Biochemist: How does a small protein cover a greasy patch ringed by charges without leaving those charges stranded? That is the problem at this site on the helicase C-terminal domain of polyprotein P1234, from salmon alphavirus subtype 1.

The target sequence: NISRRCTHTLTAIVSNLNYEGRMKTTNPCKKPVLIDTTGSTKPDKEALVLTCFRGWVKDLKFLYPHNELMTAAASQGLTREKVYAVRCRVTTNPLYEPTSEHITVLLTRTNDELVWKTLPNDPLIPILSKPPKGDYSATMEDWEDEHNG

The starting minibinder, 63 residues long: MAFKLSDRSYAKLFIIKQLIQNYIDLVESGGSDEAEERKILKKILELIKQLEESLEKDFEEQN

Predicted structure:
Amino acid sequence: NISRRCTHTLTAIVSNLNYEGRMKTTNPCKKPVLIDTTGSTKPDKEALVLTCFRGWVKDLKFLYPHNELMTAAASQGLTREKVYAVRCRVTTNPLYEPTSEHITVLLTRTNDELVWKTLPNDPLIPILSKPPKGDYSATMEDWEDEHNG
Amino acid sequence: MAFKLSDRSYAKLFIIKQLIQNYIDLVESGGSDEAEERKILKKILELIKQLEESLEKDFEEQN
């Protein structure tokens, strides 16, 4: 219920998708998700590149041969400052449903910056671009009480 | 009876398009690097060959 890592912006999004607004975070970062539908961005060398479909990982290495690159599922448990998420095709697919566990894992890997590289008609764009209003902050003391009690 | 490309074929197309954009950006930046230009073009060609294979597989799977 309380993250120490996930940014406030991404916590607001994830909390309302799967946690009924109850997830909070001690990380005060409110950076917006950067949406790239034109190919104008490039991941920093330190960025973790993520996608939801295992079949895309090998092909994406043509673009990002020097980046750490894996599926959202494989990234479970990792935290990185910069995450560069790539969606190569917009089609009905359970892995890319906004409430899917894969999307939840993907959105909670960064403690600072998320870039969402995708196609213009991606239905996740409005969700990621307009985080729910409200305060999703928690203190470290709140986290300690939940985990020590 | 429309032929539909697979998600793997579309991913290859997506990446080829990005590689082409990367090439254009490199040339237009004025910081031309022949080795990097050739590297991008070789990647594009390899992915086109892989796309051709993937399309044949898509066709076989639908017929």
């Amino acid at each position: 219920n309380i993250s120490r890592r996930c940014t406030h912006t991404l916590t607001a999004i994830v909390s309302n998708l799967n946690y009924e607004g109850r997830m909070k975070t001690t990380n005060p970062c409110k950076k917006p998700v950067l949406i790239d539908t034109t190919g104008s961005t490039k991941p920093d060398k330190e960025a973790l590149v993520l996608t939801c479909f295992r079949g895309w990982v090998k092909d994406l290495k043509f673009l990002y041969p020097h980046n750490e690159l894996m599926t959202a599922a494989a990234s479970q448990g990792l935290t990185r400052e910069k995450v560069y998420a790539v969606r190569c095709r917009v089609t009905t697919n359970p892995l890319y449903e906004p409430t899917s566990e894969h999307i939840t894992v993907l959105l909670t890997r960064t403690n600072d910056e998320l870039v969402w590289k995708t196609l213009p008609n991606d239905p996740l764009i409005p969700i990621l671009s307009k985080p729910p209003k409200g305060d999703y902050s928690a203190t470290m003391e709140d986290w300690e009480d939940e985990h020590n009690g | 009876m429309a032929f539909k490309l697979s998600d793997r074929s579309y991913a290859k197309l997506f990446i080829i398009k990005q590689l082409i954009q990367n090439y254009i950006d490199l040339v237009e930046s004025g910081g031309s690097d022949e080795a990097e230009e050739r590297k991008i073009l070789k990647k594009i060609l390899e992915l086109i060959k892989q796309l051709e294979e993937s399309l044949e597989k898509d066709f076989e799977e639908q017929n």

Structural biologist: All the structures and binding effects here are inferred by computation, not observed in experiments. The binder's first helix lies across target W56, L60, L63 and C88, with target D59, R89 and K117 nearby. Its second helix rests on target F62. Each trial edits the best binder so far, called the reference.

Biochemist: Trial 1 is I15→V. The isoleucine sits in the first helix against target D59, L60 and L63. What does trimming it do?

Structural biologist: Predicted binding is stronger, and this becomes the reference. Valine touches the same residues, so the contacts alone don't explain the gain. A smaller branched side chain may simply fit the space more comfortably.

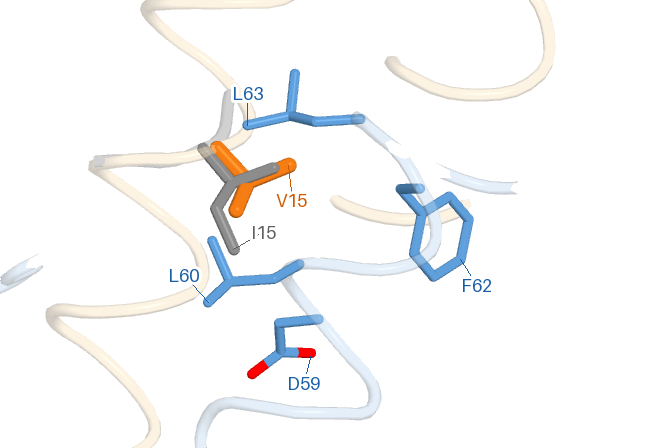
I15→V beside target D59, L60, F62 and L63, with the old side chain gray, the new one orange and target residues blue. In every panel, a dashed line is a polar contact in that particular model; the text follows the consensus of the predictions, so the two can differ.

Biochemist: Trial 2 is D7→E/A11→S/L47→V. Binder D7 pairs with target R89, A11 nestles among target W56, D59 and C88, and L47 leans on target F62.

Structural biologist: Predicted affinity is about level, so the reference stays. Binder E7 keeps the salt bridge and lies against target W56, S11 adds a hydrogen bond to target D59, and V47 still reaches F62. Small gains and costs may cancel.

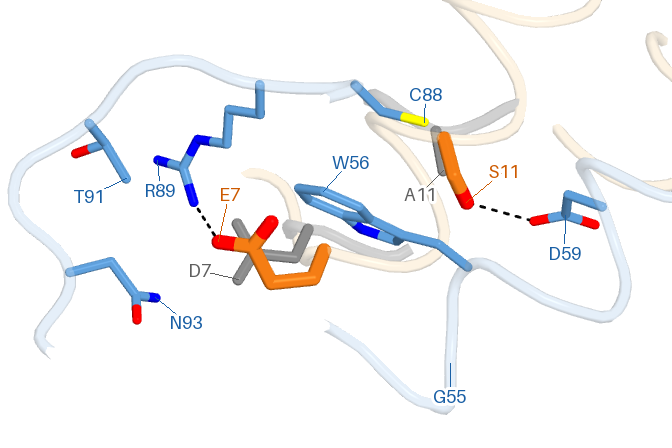
D7→E and A11→S with target W56, D59, C88 and R89.

Biochemist: What about trial 3, Y10→W/Q18→N/L47→M? Binder Y10 rests on target R89 and L47 on F62, while Q18 touches target L63 and hydrogen bonds to K117 and the G39 backbone.

Structural biologist: The set is computed to be roughly neutral and is not kept. Binder W10 and M47 retain their partners, but the shorter N18 loses target G39. New polar contacts from binder N22 and D25 to target K42 may compensate.

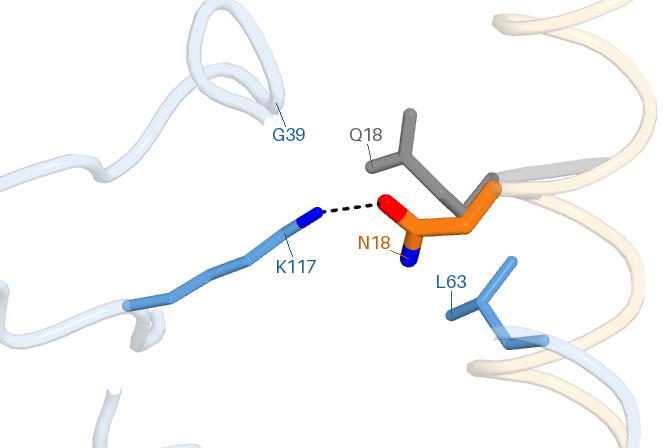
Q18→N near target G39, L63 and K117.

Biochemist: Trial 4 is Y10→W/V15→K/Q18→Y. The tyrosine meets target R89, the valine D59, L60 and L63, and the glutamine G39, L63 and K117.

Structural biologist: Predicted affinity falls sharply, and the edits are dropped. No reliable bound arrangement emerges. Burying lysine's charge against the target leucines is a plausible cause, though the bulky Y18 could contribute.

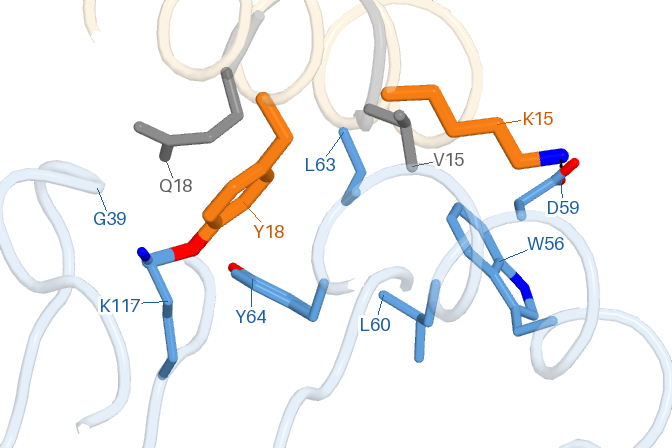
Q18→Y and V15→K with target G39, D59, L60, L63 and K117.

Biochemist: Trial 5 is K12→H/Q18→T/L19→W. Binder K12 forms a salt bridge with target D59, Q18 links target G39 and K117, and L19 touches target L63. How does it fare?

Structural biologist: It is a much poorer predicted binder and is set aside. Its placement is too uncertain to read contacts from. Mostly neutral histidine could forfeit the salt bridge, threonine has a short reach, and tryptophan may crowd target L63, but their effects can't be separated.

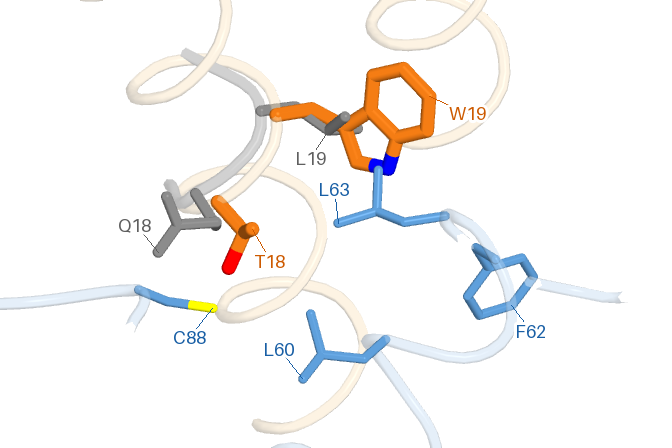
Q18→T and L19→W with target L60, F62, L63 and C88, the old binder laid onto the new pose.

Biochemist: In trial 6, L5→W/A11→W/V15→M, the leucine is in a loop grazing target R89. The alanine faces target W56, D59 and C88, and the valine D59, L60 and L63.

Structural biologist: Predicted binding is far weaker, so the reference holds. Binder W5 finds no steady partner, W11 meets target D59, L60 and C88, and M15 loses L60. The binder shifts, and although D7 gains other contacts, the salt bridges to target R89 and D59 break. Added bulk at positions 11 and 15 probably displaces the helix.

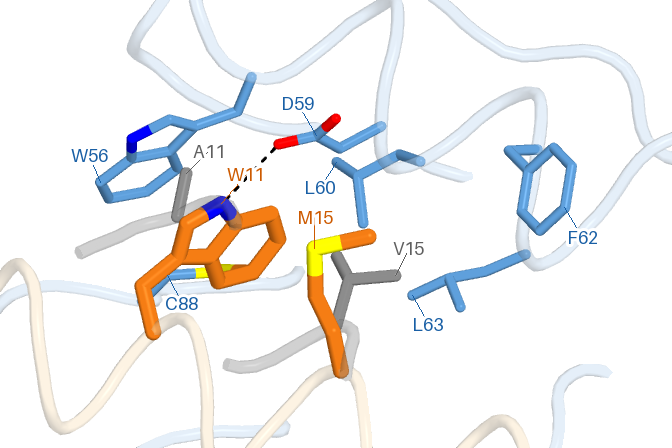
A11→W and V15→M among target W56, D59, L60, L63 and C88.

Biochemist: Trial 7 is L5→M/A11→S/L47→V. Again, binder L5 skims target R89, A11 faces target W56, D59 and C88, and L47 meets target F62.

Structural biologist: Predicted affinity rises slightly, and all three edits enter the reference. The backbone of binder M5 hydrogen bonds to target R89, S11 bonds to target D59, and V47 stays on F62. Serine seems to offer a polar partner with little bulk, but it was also in the neutral trial 2, so it can't take sole credit.

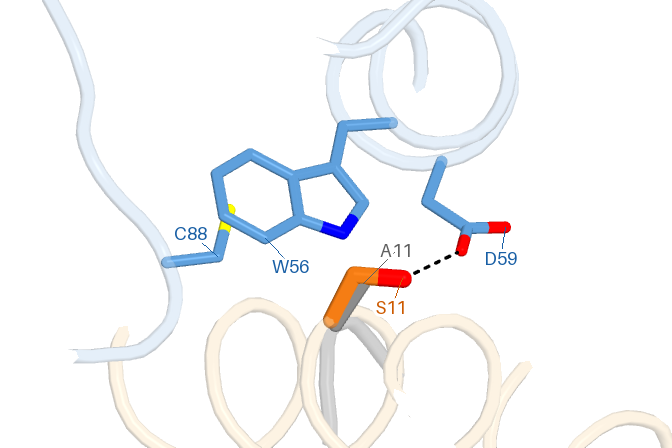
A11→S beside target W56, D59 and C88.

Biochemist: Trial 8 is K17→R, at a first-helix position with no lasting target contact. What happens?

Structural biologist: Predicted binding is essentially unchanged, and lysine stays. The arginine only brushes target L119, probably too lightly to matter.

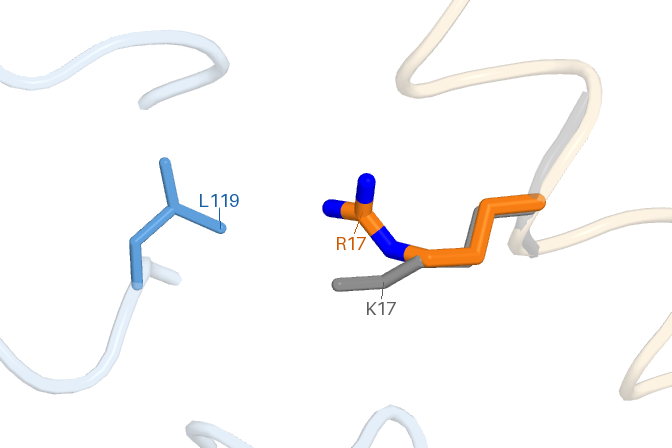
K17→R near target L119.

Biochemist: Trial 9 is D7→E/Q18→E/Q50→L. Binder D7 pairs with target R89 and has a backbone hydrogen bond to W56. Binder Q18 bonds to target G39 and K117, and Q50 lies on target F62.

Structural biologist: Predicted affinity hardly moves, and nothing is carried forward. Binder E7 and L50 preserve those contacts. E18 gains a salt bridge to target K117 but loses the G39 bond, perhaps an even trade.

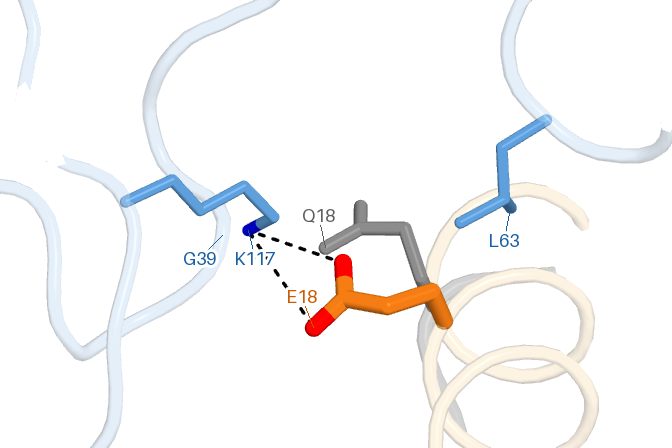
Q18→E with target G39, L63 and K117.

Biochemist: And trial 10, V15→D/K43→F/Q50→W? The valine sits against target D59, L60 and L63. Binder K43 and Q50 both touch target F62, with K43 also bonding to its backbone.

Structural biologist: That is computed to be strongly unfavorable and is discarded. There is no trustworthy pose, but aspartate would put a negative charge beside target D59 and the leucines, which should be costly. The new aromatic rings may also interfere.

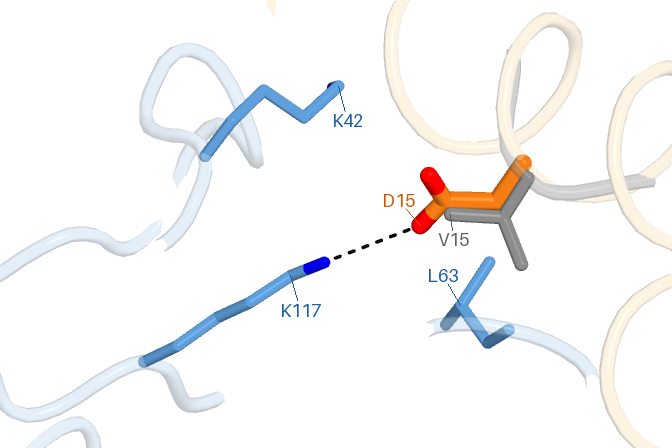
V15→D with target K42, L63 and K117, the old binder superimposed on the new pose.

Biochemist: Trial 11 is D7→E alone, lengthening the binder residue that engages target W56 and R89.

Structural biologist: Predicted binding is weaker, so the reference keeps aspartate. Glutamate retains the salt bridge and adds contacts with target F53, W56 and R89. Elsewhere, binder M5 and K43 lose their hydrogen bonds to target R89 and F62. Those losses might outweigh the gains, since the local contacts don't explain the decline.

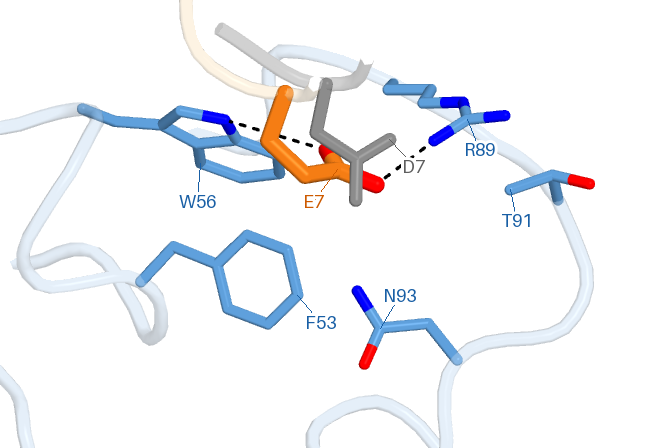
D7→E beside target F53, W56 and R89.

Biochemist: Trial 12 is Y10→W/V15→R/V47→D. Binder Y10 lies along target R89, V15 against target D59, L60 and L63, and V47 on target F62.

Structural biologist: This is a far poorer predicted binder, with no dependable placement, and it is not kept. Both valines give way to charges at largely nonpolar contacts, a likely penalty. Binder W10 is less suspect, having appeared in the neutral trial 3.

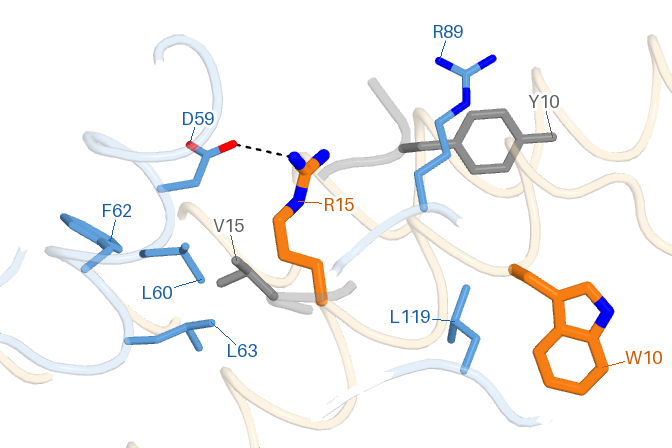
V15→R and Y10→W with target D59, L60, L63 and R89.

Biochemist: What follows from trial 13, D7→W/R8→K/S11→K? Binder D7 engages target W56 and R89, R8 grazes target D59, and S11 bonds to D59 beside target W56 and C88.

Structural biologist: Predicted affinity falls steeply, leaving the reference in place. The new contacts can't be assigned with confidence. Tryptophan cannot make the salt bridge, and lysine may be too large for position 11, as tryptophan seemed to be in trial 6.

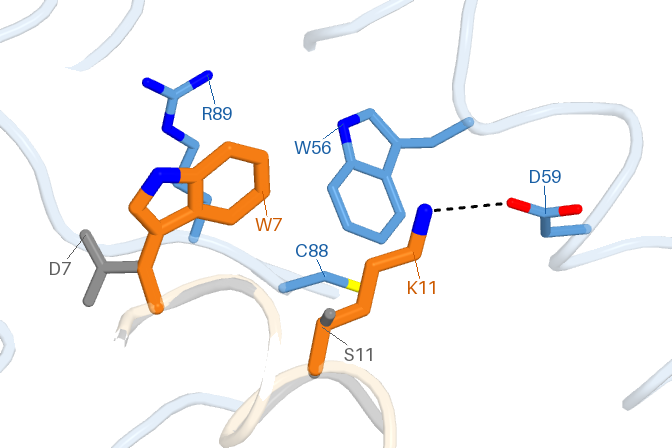
S11→K and D7→W with target W56, D59, C88 and R89, the old binder overlaid on the new pose.

Biochemist: Trial 14 is D7→E/R8→G/G31→K. The aspartate holds target W56 and R89, the arginine just reaches D59, and the loop glycine has no regular target partner.

Structural biologist: The combination is computed to be slightly favorable and becomes the reference. Binder E7 keeps both links and also rests against target R89, while G8 hardly meets the target and K31 has no steady contact. Since D7→E alone was unfavorable, its companions seem to matter, though the contacts don't show how.

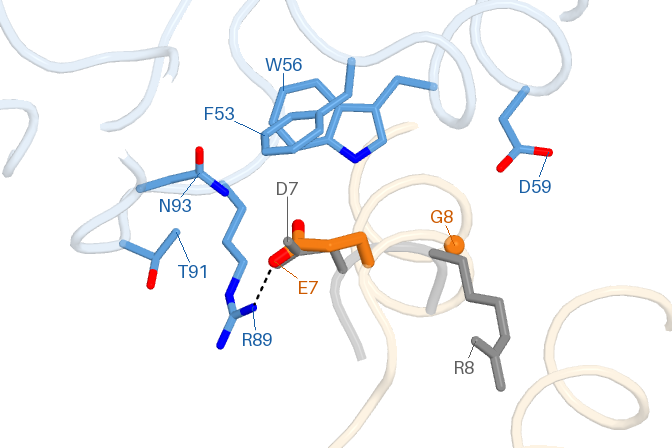
D7→E and R8→G near target F53, W56, D59 and R89.

Biochemist: Trial 15 is M1→G/Q18→E/V27→A. Of these, only binder Q18 consistently touches the target, at G39, L63 and K117.

Structural biologist: Predicted binding is slightly stronger, and the edits are carried forward. Binder E18 stays on target L63 and exchanges its hydrogen bonds for a salt bridge with K117. That pairing may help, but it brought no net gain in trial 9, so the other edits may contribute.

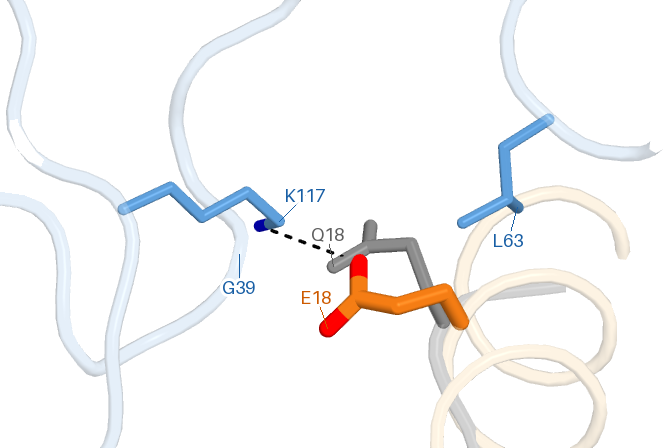
Q18→E alongside target G39, L63 and K117.

Biochemist: Trial 16 is N22→D/Q50→L/N63→Q. Binder N22 hydrogen bonds to target K42, Q50 touches target F62, and the terminal N63 has no stable contact.

Structural biologist: Predicted affinity is about the same, and the reference stands. Binder D22 forms a salt bridge with target K42, L50 stays on F62, and Q63 remains free. If exposed to water, that charge pair may offer little over a hydrogen bond.

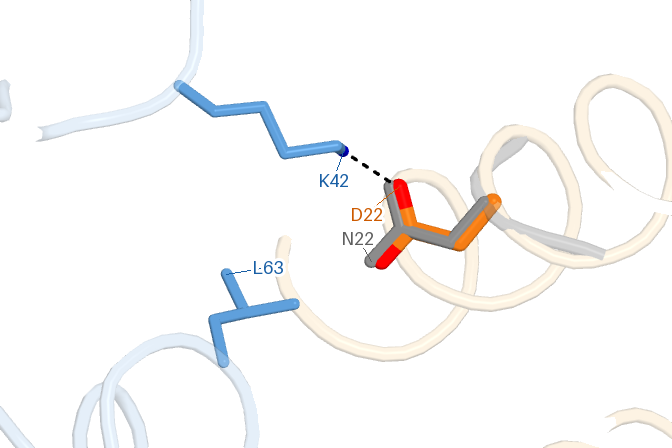
N22→D near target K42 and L63.

Biochemist: Which design comes out best overall?

Structural biologist: The reference from trial 15, carrying M1→G/L5→M/D7→E/R8→G/A11→S/I15→V/Q18→E/V27→A/G31→K/L47→V. It is a far better predicted binder than the starting design, with moderate confidence in its modelled interface.

Its sequence: GAFKMSEGSYSKLFVIKELIQNYIDLAESGKSDEAEERKILKKILEVIKQLEESLEKDFEEQN

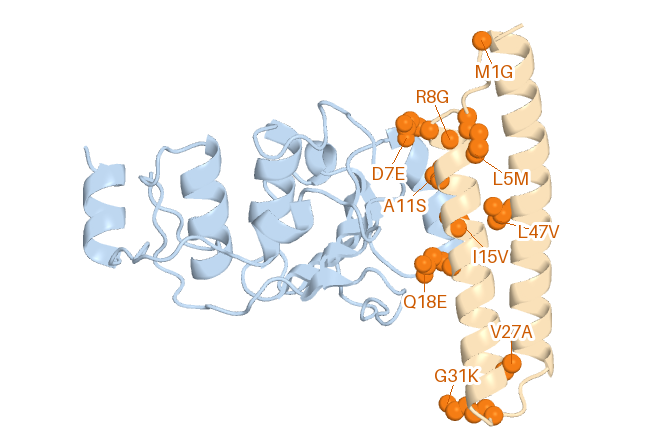
The whole final complex, with the target pale blue, the binder pale orange and side chains that differ from the start as orange spheres.

Biochemist: So what does this target want from a binder?

Structural biologist: The predictions favor a compact center on the first helix. Binder position 15 suits valine against target L60 and L63, the only gain traced to a single edit. Position 11 suits a small residue, such as serine bonding to target D59. Binder F14, never edited, covers target L60, L63, V86 and C88, while binder K43, E46, V47 and Q50 gather around target F62.

Around that center, the favored design matches charges: binder E7 with target R89, K12 with target D59, E18 with target K117, and D25 with target K42. The best length for the acid at position 7 depends on the accompanying edits, and an extra salt bridge need not raise predicted affinity.

The predictions argue against bulk at position 11, charge at position 15, and giving up the charge pairs at 7 and 12, though each of those warnings comes from edits made in combination.